Designing a minibinder against an acetyltransferase surface

The binder in this example covers a patch of its target built from two helices, a glycine-rich loop between a strand and one of those helices, and parts of neighbouring strands. The target is an enzyme of the GNAT family of N-acetyltransferases, from Actinomycetota; such enzymes transfer acetyl groups from acetyl-CoA. The patch mixes greasy side chains with many arginines, so it offers both hydrophobic and charged partners.

The target sequence is: MTVVLRPLTVDDGPDVLALNEEVVHKLAPMDAEAYRWWVEQADLAWAAEVDGAFAGFVLVLGPGHAYDSDNYRWFSERYRDFWYLDRVAVAASARRTGVGAAIYDALEAKATADGRPILLEVNIEPPNDASLAFHRARGFTEVGRLAHDGGAKVVSLQAWAPLGAQPRS

The starting binder, a minibinder of 64 residues, is: NNVSAVYDDVDDPLKVARAIKEIIKERGEDVRAFLIALKDFLDENGNEELFDEIARKLIKEFLQ

Predicted complex (target, then binder):
Amino acid sequence: MTVVLRPLTVDDGPDVLALNEEVVHKLAPMDAEAYRWWVEQADLAWAAEVDGAFAGFVLVLGPGHAYDSDNYRWFSERYRDFWYLDRVAVAASARRTGVGAAIYDALEAKATADGRPILLEVNIEPPNDASLAFHRARGFTEVGRLAHDGGAKVVSLQAWAPLGAQPRS
Amino acid sequence: NNVSAVYDDVDDPLKVARAIKEIIKERGEDVRAFLIALKDFLDENGNEELFDEIARKLIKEFLQ
Repeated sequence: MTVVLRPLTVDDGPDVLALNEEVVHKLAPMDAEAYRWWVEQADLAWAAEVDGAFAGFVLVLGPGHAYDSDNYRWFSERYRDFWYLDRVAVAASARRTGVGAAIYDALEAKATADGRPILLEVNIEPPNDASLAFHRARGFTEVGRLAHDGGAKVVSLQAWAPLGAQPRS
Repeated sequence: NNVSAVYDDVDDPLKVARAIKEIIKERGEDVRAFLIALKDFLDENGNEELFDEIARKLIKEFLQ
């Protein structure tokens, strides 16, 4: 099986929305208007395909967007250049086919070529132990923490940094 | 906004085991609770063999 990454288009809306809803307990909701915003505004937006079938997607923002996220804002205040990974989803039918690894490999290659870190967050309260382990194993490291909802939710803010890229002090 | 399902495709179980050891040390998490959560996640996604390989390597990491 071969994983192919390609740009998302407006026509991918039904597939993206259906997959996002399938995993909505782990991702923020998205409707058709929000998807259109992503197609128009995202600096990187890819579909993953396996044997020509839609298998997943990834949404990434660079700096300078009016994206209403405390995590994105925290990173924007501390990094001049970056790739913020907002979400990634893999279809249940495409699990164990290499889609997740292909997405992260491609993002890491682009980050290296651009000289930009990949930034994301992982829940540590309540903990998402699988995500913590797998991101650490790919070489992500914690660069900060941010409490939400009066401390009921805490995220680890993480970076994958090519060639010594670090936040400005 | 990350989806843990992407982690079915782990490249290197030894790297994951080392990451788990480091996370447990840094956070002071209960090893048993961490492994139960990881096992439940991997079993839910049909990847029981990956859990066994990670766990075996983790035991070796703690015995060093």

All structures here are computed models, and whether each change helped or hurt binding is likewise a computed prediction that no experiment has tested. On the target, the central features are the helix carrying A130, A133, F134, R136 and A137, and the loop from R95 to G100. In the starting model, binder helix 2 lay along the first of these through V16, A19, I20 and I23, with E26 pairing with the target's R136. Binder helix 3 added F34, L38 and F41, while D8 and D9 faced the loop. Each mutant below is compared with the parent sequence, meaning the best design up to that point.

The first mutant combined I23Y, in helix 2, with N45Q, near the end of helix 3. Scoring the pair suggested much poorer binding to the target. In the parent sequence, I23 packed against the target's L132, A133 and R136, and N45 hydrogen-bonded to the target's R95. The mutant's model was too uncertain to show what replaced these contacts. Tyrosine's larger, more polar side chain may have suited the greasy site poorly, but the two substitutions cannot be separated. The parent sequence was kept.

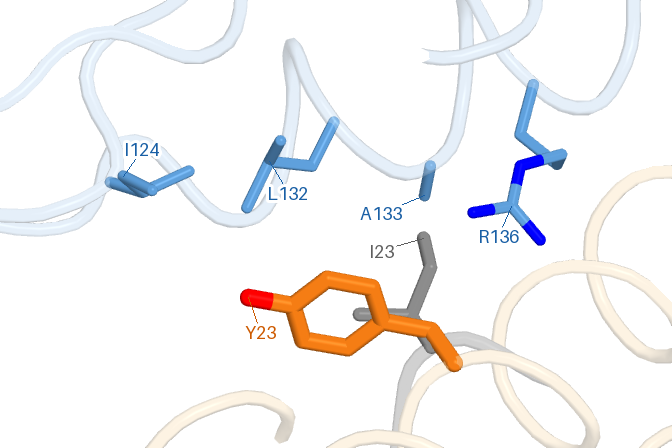
I23Y, with the old side chain in gray, the new one in orange and the target's I124, L132, A133 and R136 in blue. Throughout, dashed lines are the polar contacts of just the one model drawn; the text goes by what most predictions agree on, which may be fewer bonds.

The next mutant carried V3A, in the loop before helix 1. Carrying it, the complex was predicted to be about as stable as the parent. V3 had packed against the target's L27; A3 packed against the target's L85 instead. Elsewhere, the binder lost D11's salt bridge with the target's R138 and G46's backbone hydrogen bond to R96, losses that the near-tie leaves unexplained. Perhaps a small hydrophobic side chain was enough here. The substitution was not carried forward.

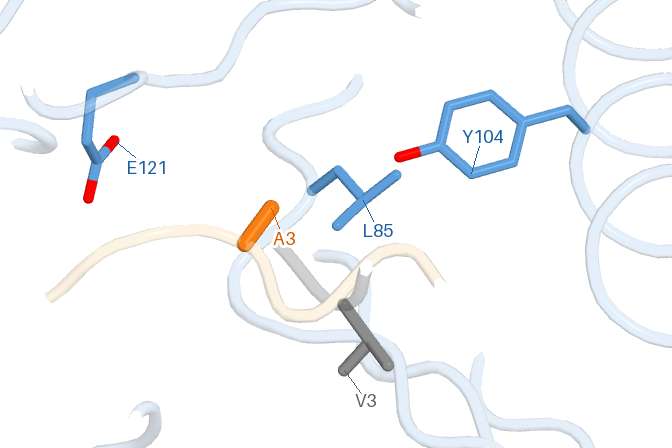
V3A, shown with the target's L85, Y104 and E121.

N2S, in the same loop, was then paired with K15E, in helix 2. What this mutant was predicted to do to binding, relative to the parent, was reduce it. N2's side chain had hydrogen-bonded to the target's backbone at E121, whereas S2 sat only loosely near E121 and N123. Residue 15 stayed at the margin, near the target's A137, before and after. Serine's shorter side chain may not have replaced asparagine's hydrogen bond, though the pairing leaves the cause open. The parent sequence stood.

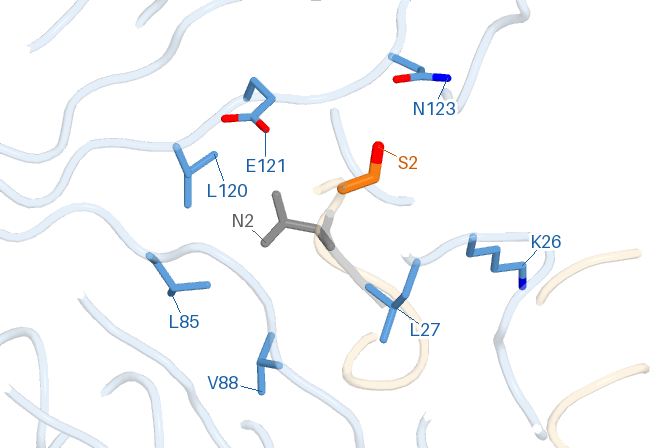
N2S, shown with the target's K26, L27, L85, V88, L120, E121 and N123.

Another mutant joined V10L, in the loop before helix 2, to F34T, in helix 3. With both, the binder was predicted to rank far below the parent. V10 had packed against the target's F134, and F34 against D129 and A133. No trustworthy placement of the mutant emerged, so its contacts cannot be read. Threonine lacks phenylalanine's aromatic ring and much of its hydrophobic surface, a possible reason, but V10L may have contributed. Neither substitution was retained.

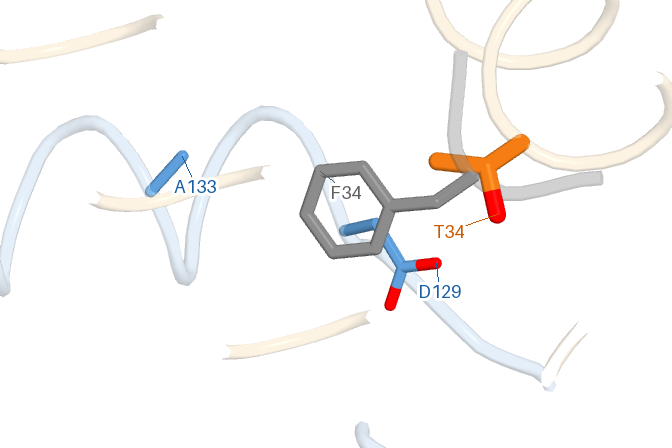
F34T, shown with the target's D129 and A133.

E26D, in helix 2, and L38A, in helix 3, were tested together. The thing to know about this pair is that it was predicted to weaken the interaction with the target. D26 kept the salt bridge to the target's R136, but A38 lost the packing that L38 had made against A130 and F134. The binder also shifted, and V16 lost its contacts with F134 and A137 while V6 gained Y104 and F134. Alanine was probably too small to replace leucine's packing, although the pair does not prove it. The parent sequence was unchanged.

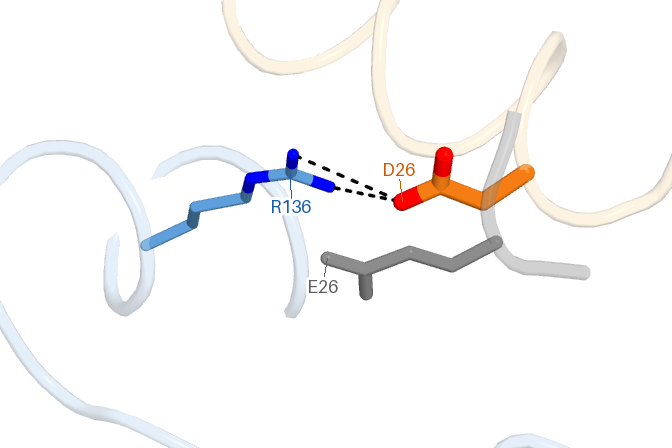
E26D, shown with the target's R136.

V16A changed a single residue in helix 2. After it, the binder was expected to show a large loss in affinity relative to the parent. V16 had packed against the target's F134 and A137, and with alanine there the modelled complex could no longer be placed reliably. The likely reason is the loss of hydrophobic bulk beside F134. V16 was kept.

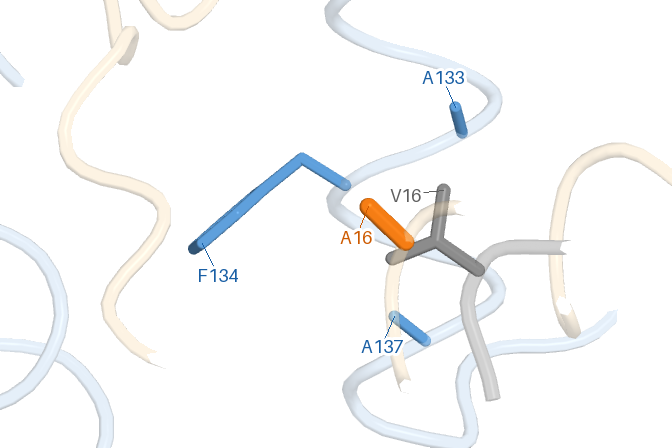
V16A, shown with the target's A133, F134 and A137.

V3L was combined with G46Q, in the loop after helix 3. Scoring the two suggested much poorer binding to the target. V3 had packed against the target's L27, and G46 had used its backbone to hydrogen-bond to R96. The mutant's pose was too doubtful to interpret. Both substitutions added bulk, which may have been hard to accommodate, but nothing here shows which did the harm. Both were dropped.

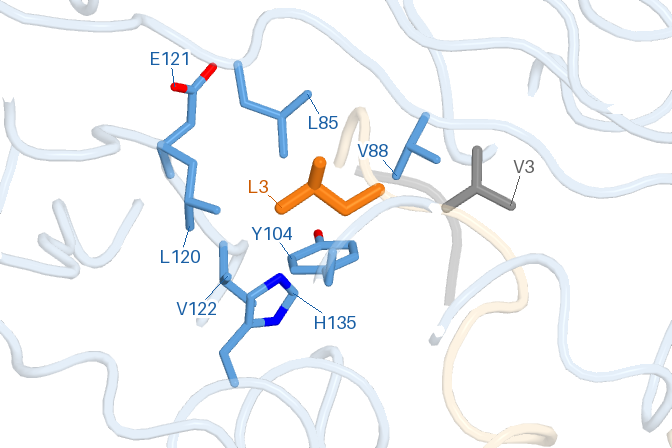
V3L, shown with the target's L85, V88, Y104, L120, E121, V122 and H135.

D43E lengthened an acidic side chain in helix 3. Carrying it, the complex was predicted to be more stable than the parent. Neither D43 nor E43 had a steady contact with the target, so the interface does not explain the gain. Charge was preserved, and only side-chain length changed. D43E was carried forward, and the parent sequence now contained E43.

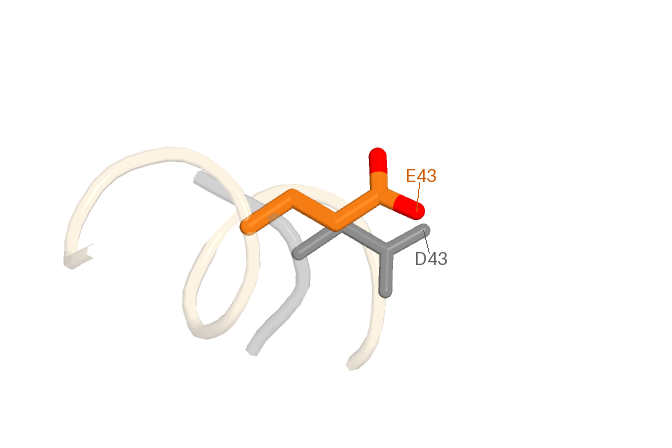
D43E, with no target residue close enough to be drawn.

The next mutant placed E26Q and F34Y in that new parent. What the pair was predicted to do to binding was reduce it severely. E26's salt bridge with the target's R136 gave way to a loose approach by Q26, and Y34 lost the packing that F34 had made against D129 and A133. New salt bridges, from R27 to the target's D129 and from E44 to its K26, did not rescue the prediction. Glutamine has no charge with which to pair with arginine, a plausible part of the loss. The parent sequence remained.

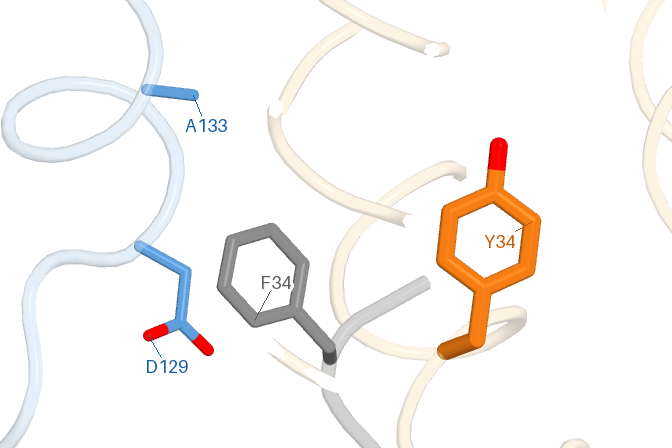
F34Y, shown with the target's D129 and A133.

N47W put a large aromatic residue at the start of helix 4. With it, the binder was predicted to rank below the parent. Both N47 and W47 packed against the target's R96, so the local contact does not account for the result. Elsewhere, R27 gained a salt bridge with the target's D129, while V16 and A19 lost packing against A137. Those lost hydrophobic contacts may have mattered more. N47 was retained.

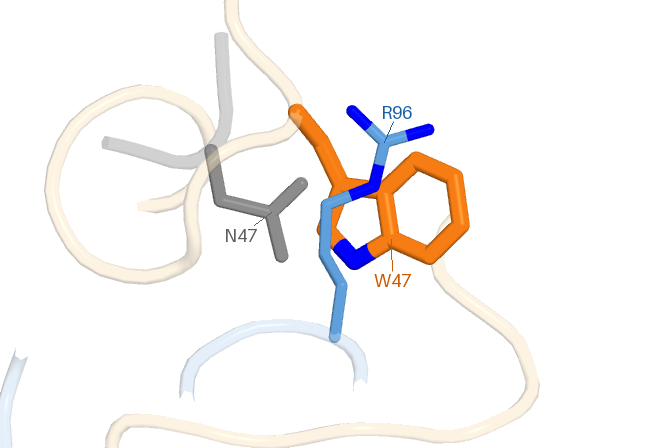
N47W in the parent containing E43, shown with the target's R96.

V6R introduced a positive charge in helix 1. The thing to know about it is that it was predicted to weaken the interaction with the target. V6 had no steady contact in this parent, whereas R6 formed a salt bridge with the target's E22 and packed against its V23. Meanwhile, L38 lost F134 and G46 lost its backbone hydrogen bond to R96. The new charge pair perhaps failed to repay those losses. V6 stayed.

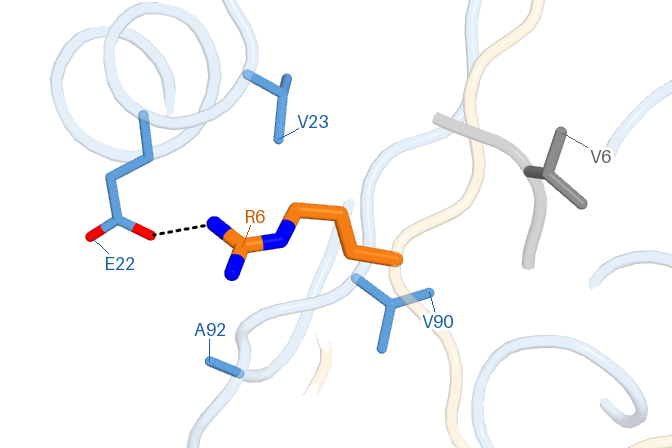
V6R, shown with the target's E22, V23, V90 and A92.

A5K also added a positive charge to helix 1. After it, the binder was expected to show a loss in affinity relative to the parent. A5 had sat loosely near the target's V88; K5 came near H25 and K26 as well, without a firm contact. A37 also lost its packing against D129. Placing lysine near the target's own K26 probably brought like charges together. A5 was kept.

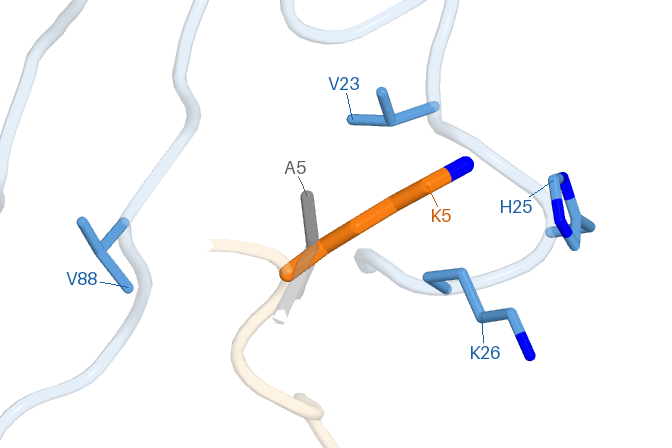
A5K, shown with the target's V23, H25, K26 and V88.

D8S removed a negative charge from helix 1. Scoring it suggested poorer binding to the target. D8 had packed against the target's R95, but S8 was only loosely near R95 and F134. Serine, being neutral, probably made a weaker partner for arginine. The parent sequence kept D8.

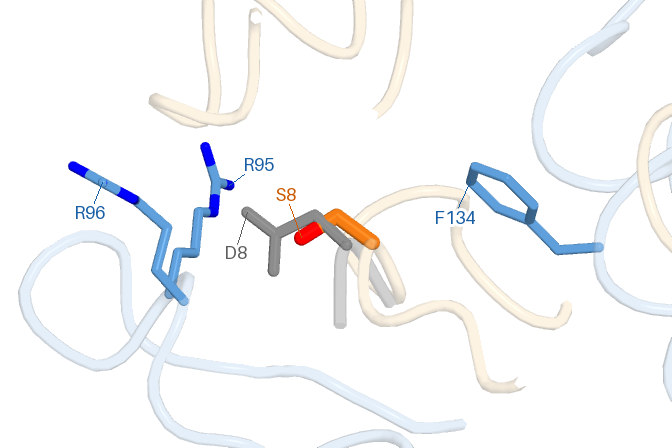
D8S, shown with the target's R95, R96 and F134.

D9E, in the loop after helix 1, was combined with A19G, in helix 2. Carrying both, the complex was predicted to be far less stable than the parent. D9's side chain had hydrogen-bonded to the target's backbone at G98 and V99, and A19 had packed against R136 and A137. The mutant's binding pose could not be modelled with confidence. Glutamate keeps the charge but is longer, which may have disturbed a close fit; the share due to A19G is unknown. Neither was adopted.

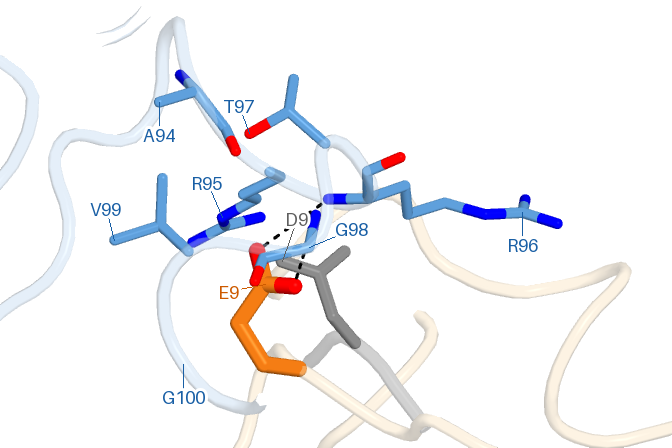
D9E, shown with the target's A94, R95, R96, T97, G98, V99 and G100.

V3A returned, now alongside I20L in helix 2. What the pair was predicted to do to binding, relative to the parent, was improve it. A3 touched the target only loosely, as V3 had. L20 packed against the target's D129 as well as A133, which I20 had already contacted. The pose shifted: R27 left the like-charged R145 and formed a salt bridge with the target's D129, while V16 gained A133. Better charge pairing may have helped, though R27 had made the same salt bridge in the poorer N47W mutant. V3A had been nearly neutral alone in the first parent, which points towards I20L without proving its role. Both were carried forward, joining E43.

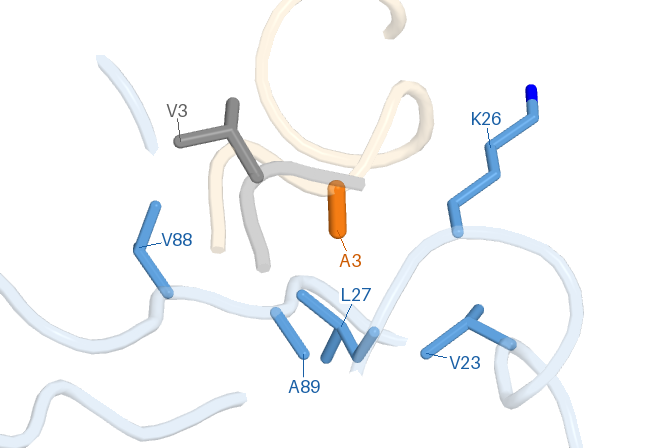
V3A in the mutant that also carried I20L, shown with the target's V23, K26, L27, V88 and A89.

V6A, in helix 1, was tested with N45A, in helix 3. With both, the binder was predicted to rank far below the parent. After the shift in pose, V6 packed against the target's V88, Y104 and F134, while N45 was only loosely near R96. The mutant gave no dependable pose. Alanine offers less hydrophobic surface than valine, a likely contributor, but N45A was not tested separately. The parent sequence was kept.

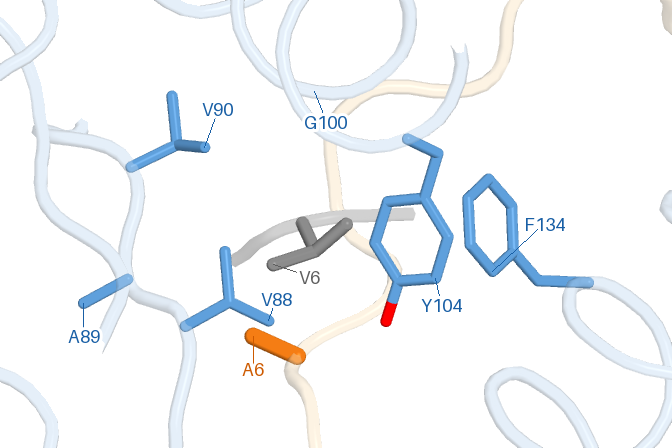
V6A, shown with the target's V88, A89, V90, G100, Y104 and F134.

N47W was tried again in the updated parent. The thing to know about it here is that it was predicted to leave the interaction with the target about as it was. N47 had approached R96 loosely; W47 packed against it, and E44 gained a salt bridge with the target's K26. The contacts do not explain why these additions brought no predicted benefit. The substitution was not carried forward.

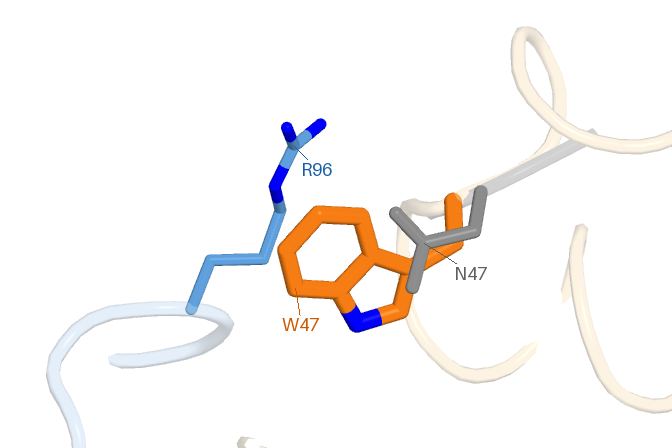
N47W in the parent containing A3, L20 and E43, shown with the target's R96.

N2S and N47W were then combined. After both, the binder was expected to show near parity in affinity with the parent. N2 and S2 each made only loose contacts around the target's E121, while W47 again packed against R96 and E44 again paired with K26. With no firm hydrogen bond from N2 in this parent, serine perhaps had little to lose. The parent sequence was left as it was.

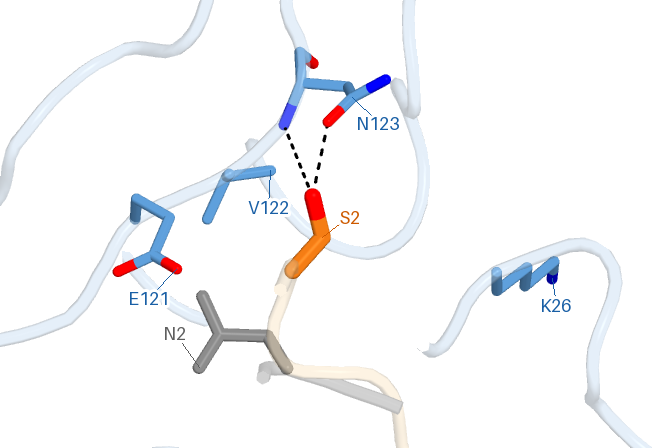
N2S, shown with the target's K26, E121, V122 and N123.

The best design overall was therefore the parent carrying V3A, I20L and D43E, predicted to bind far better than the starting binder. Its sequence is: NNASAVYDDVDDPLKVARALKEIIKERGEDVRAFLIALKDFLEENGNEELFDEIARKLIKEFLQ

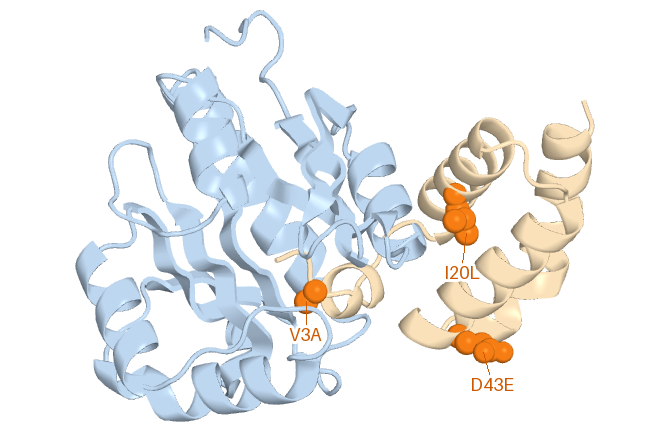
The whole final complex, with the target in pale blue, the binder in pale orange and the side chains that differ from the start as orange spheres.

For this target, the predictions favor a hydrophobic face on helix 2, where V16, A19, L20 and I23 meet the target's helix around A133, F134 and A137. V16 has the clearest support, since trimming it alone was predicted to be very costly. V6 and F41 extend this greasy contact in the final model. At position 6, arginine alone was unfavorable, and alanine fared badly only in a pair. Leucine at position 20 looks promising, but it was never tested apart from V3A.

Charge should complement the target. The predictions favor an acid at position 8 facing R95, supported by D8S alone, and D9 beside the glycine-rich loop, where the evidence for aspartate over glutamate comes from a pair. E26 suits R136 and R27 suits D129, although the loss of E26's charge was also tested only in company. Lysine at position 5, near K26, is best avoided. Near R96, a large aromatic at position 47 brought no predicted gain in either parent, and the glycine at position 46 is safest left alone, since its only replacement came in a damaging pair. Finally, D43E is a reminder that a predicted improvement can arise where the contacts offer no explanation.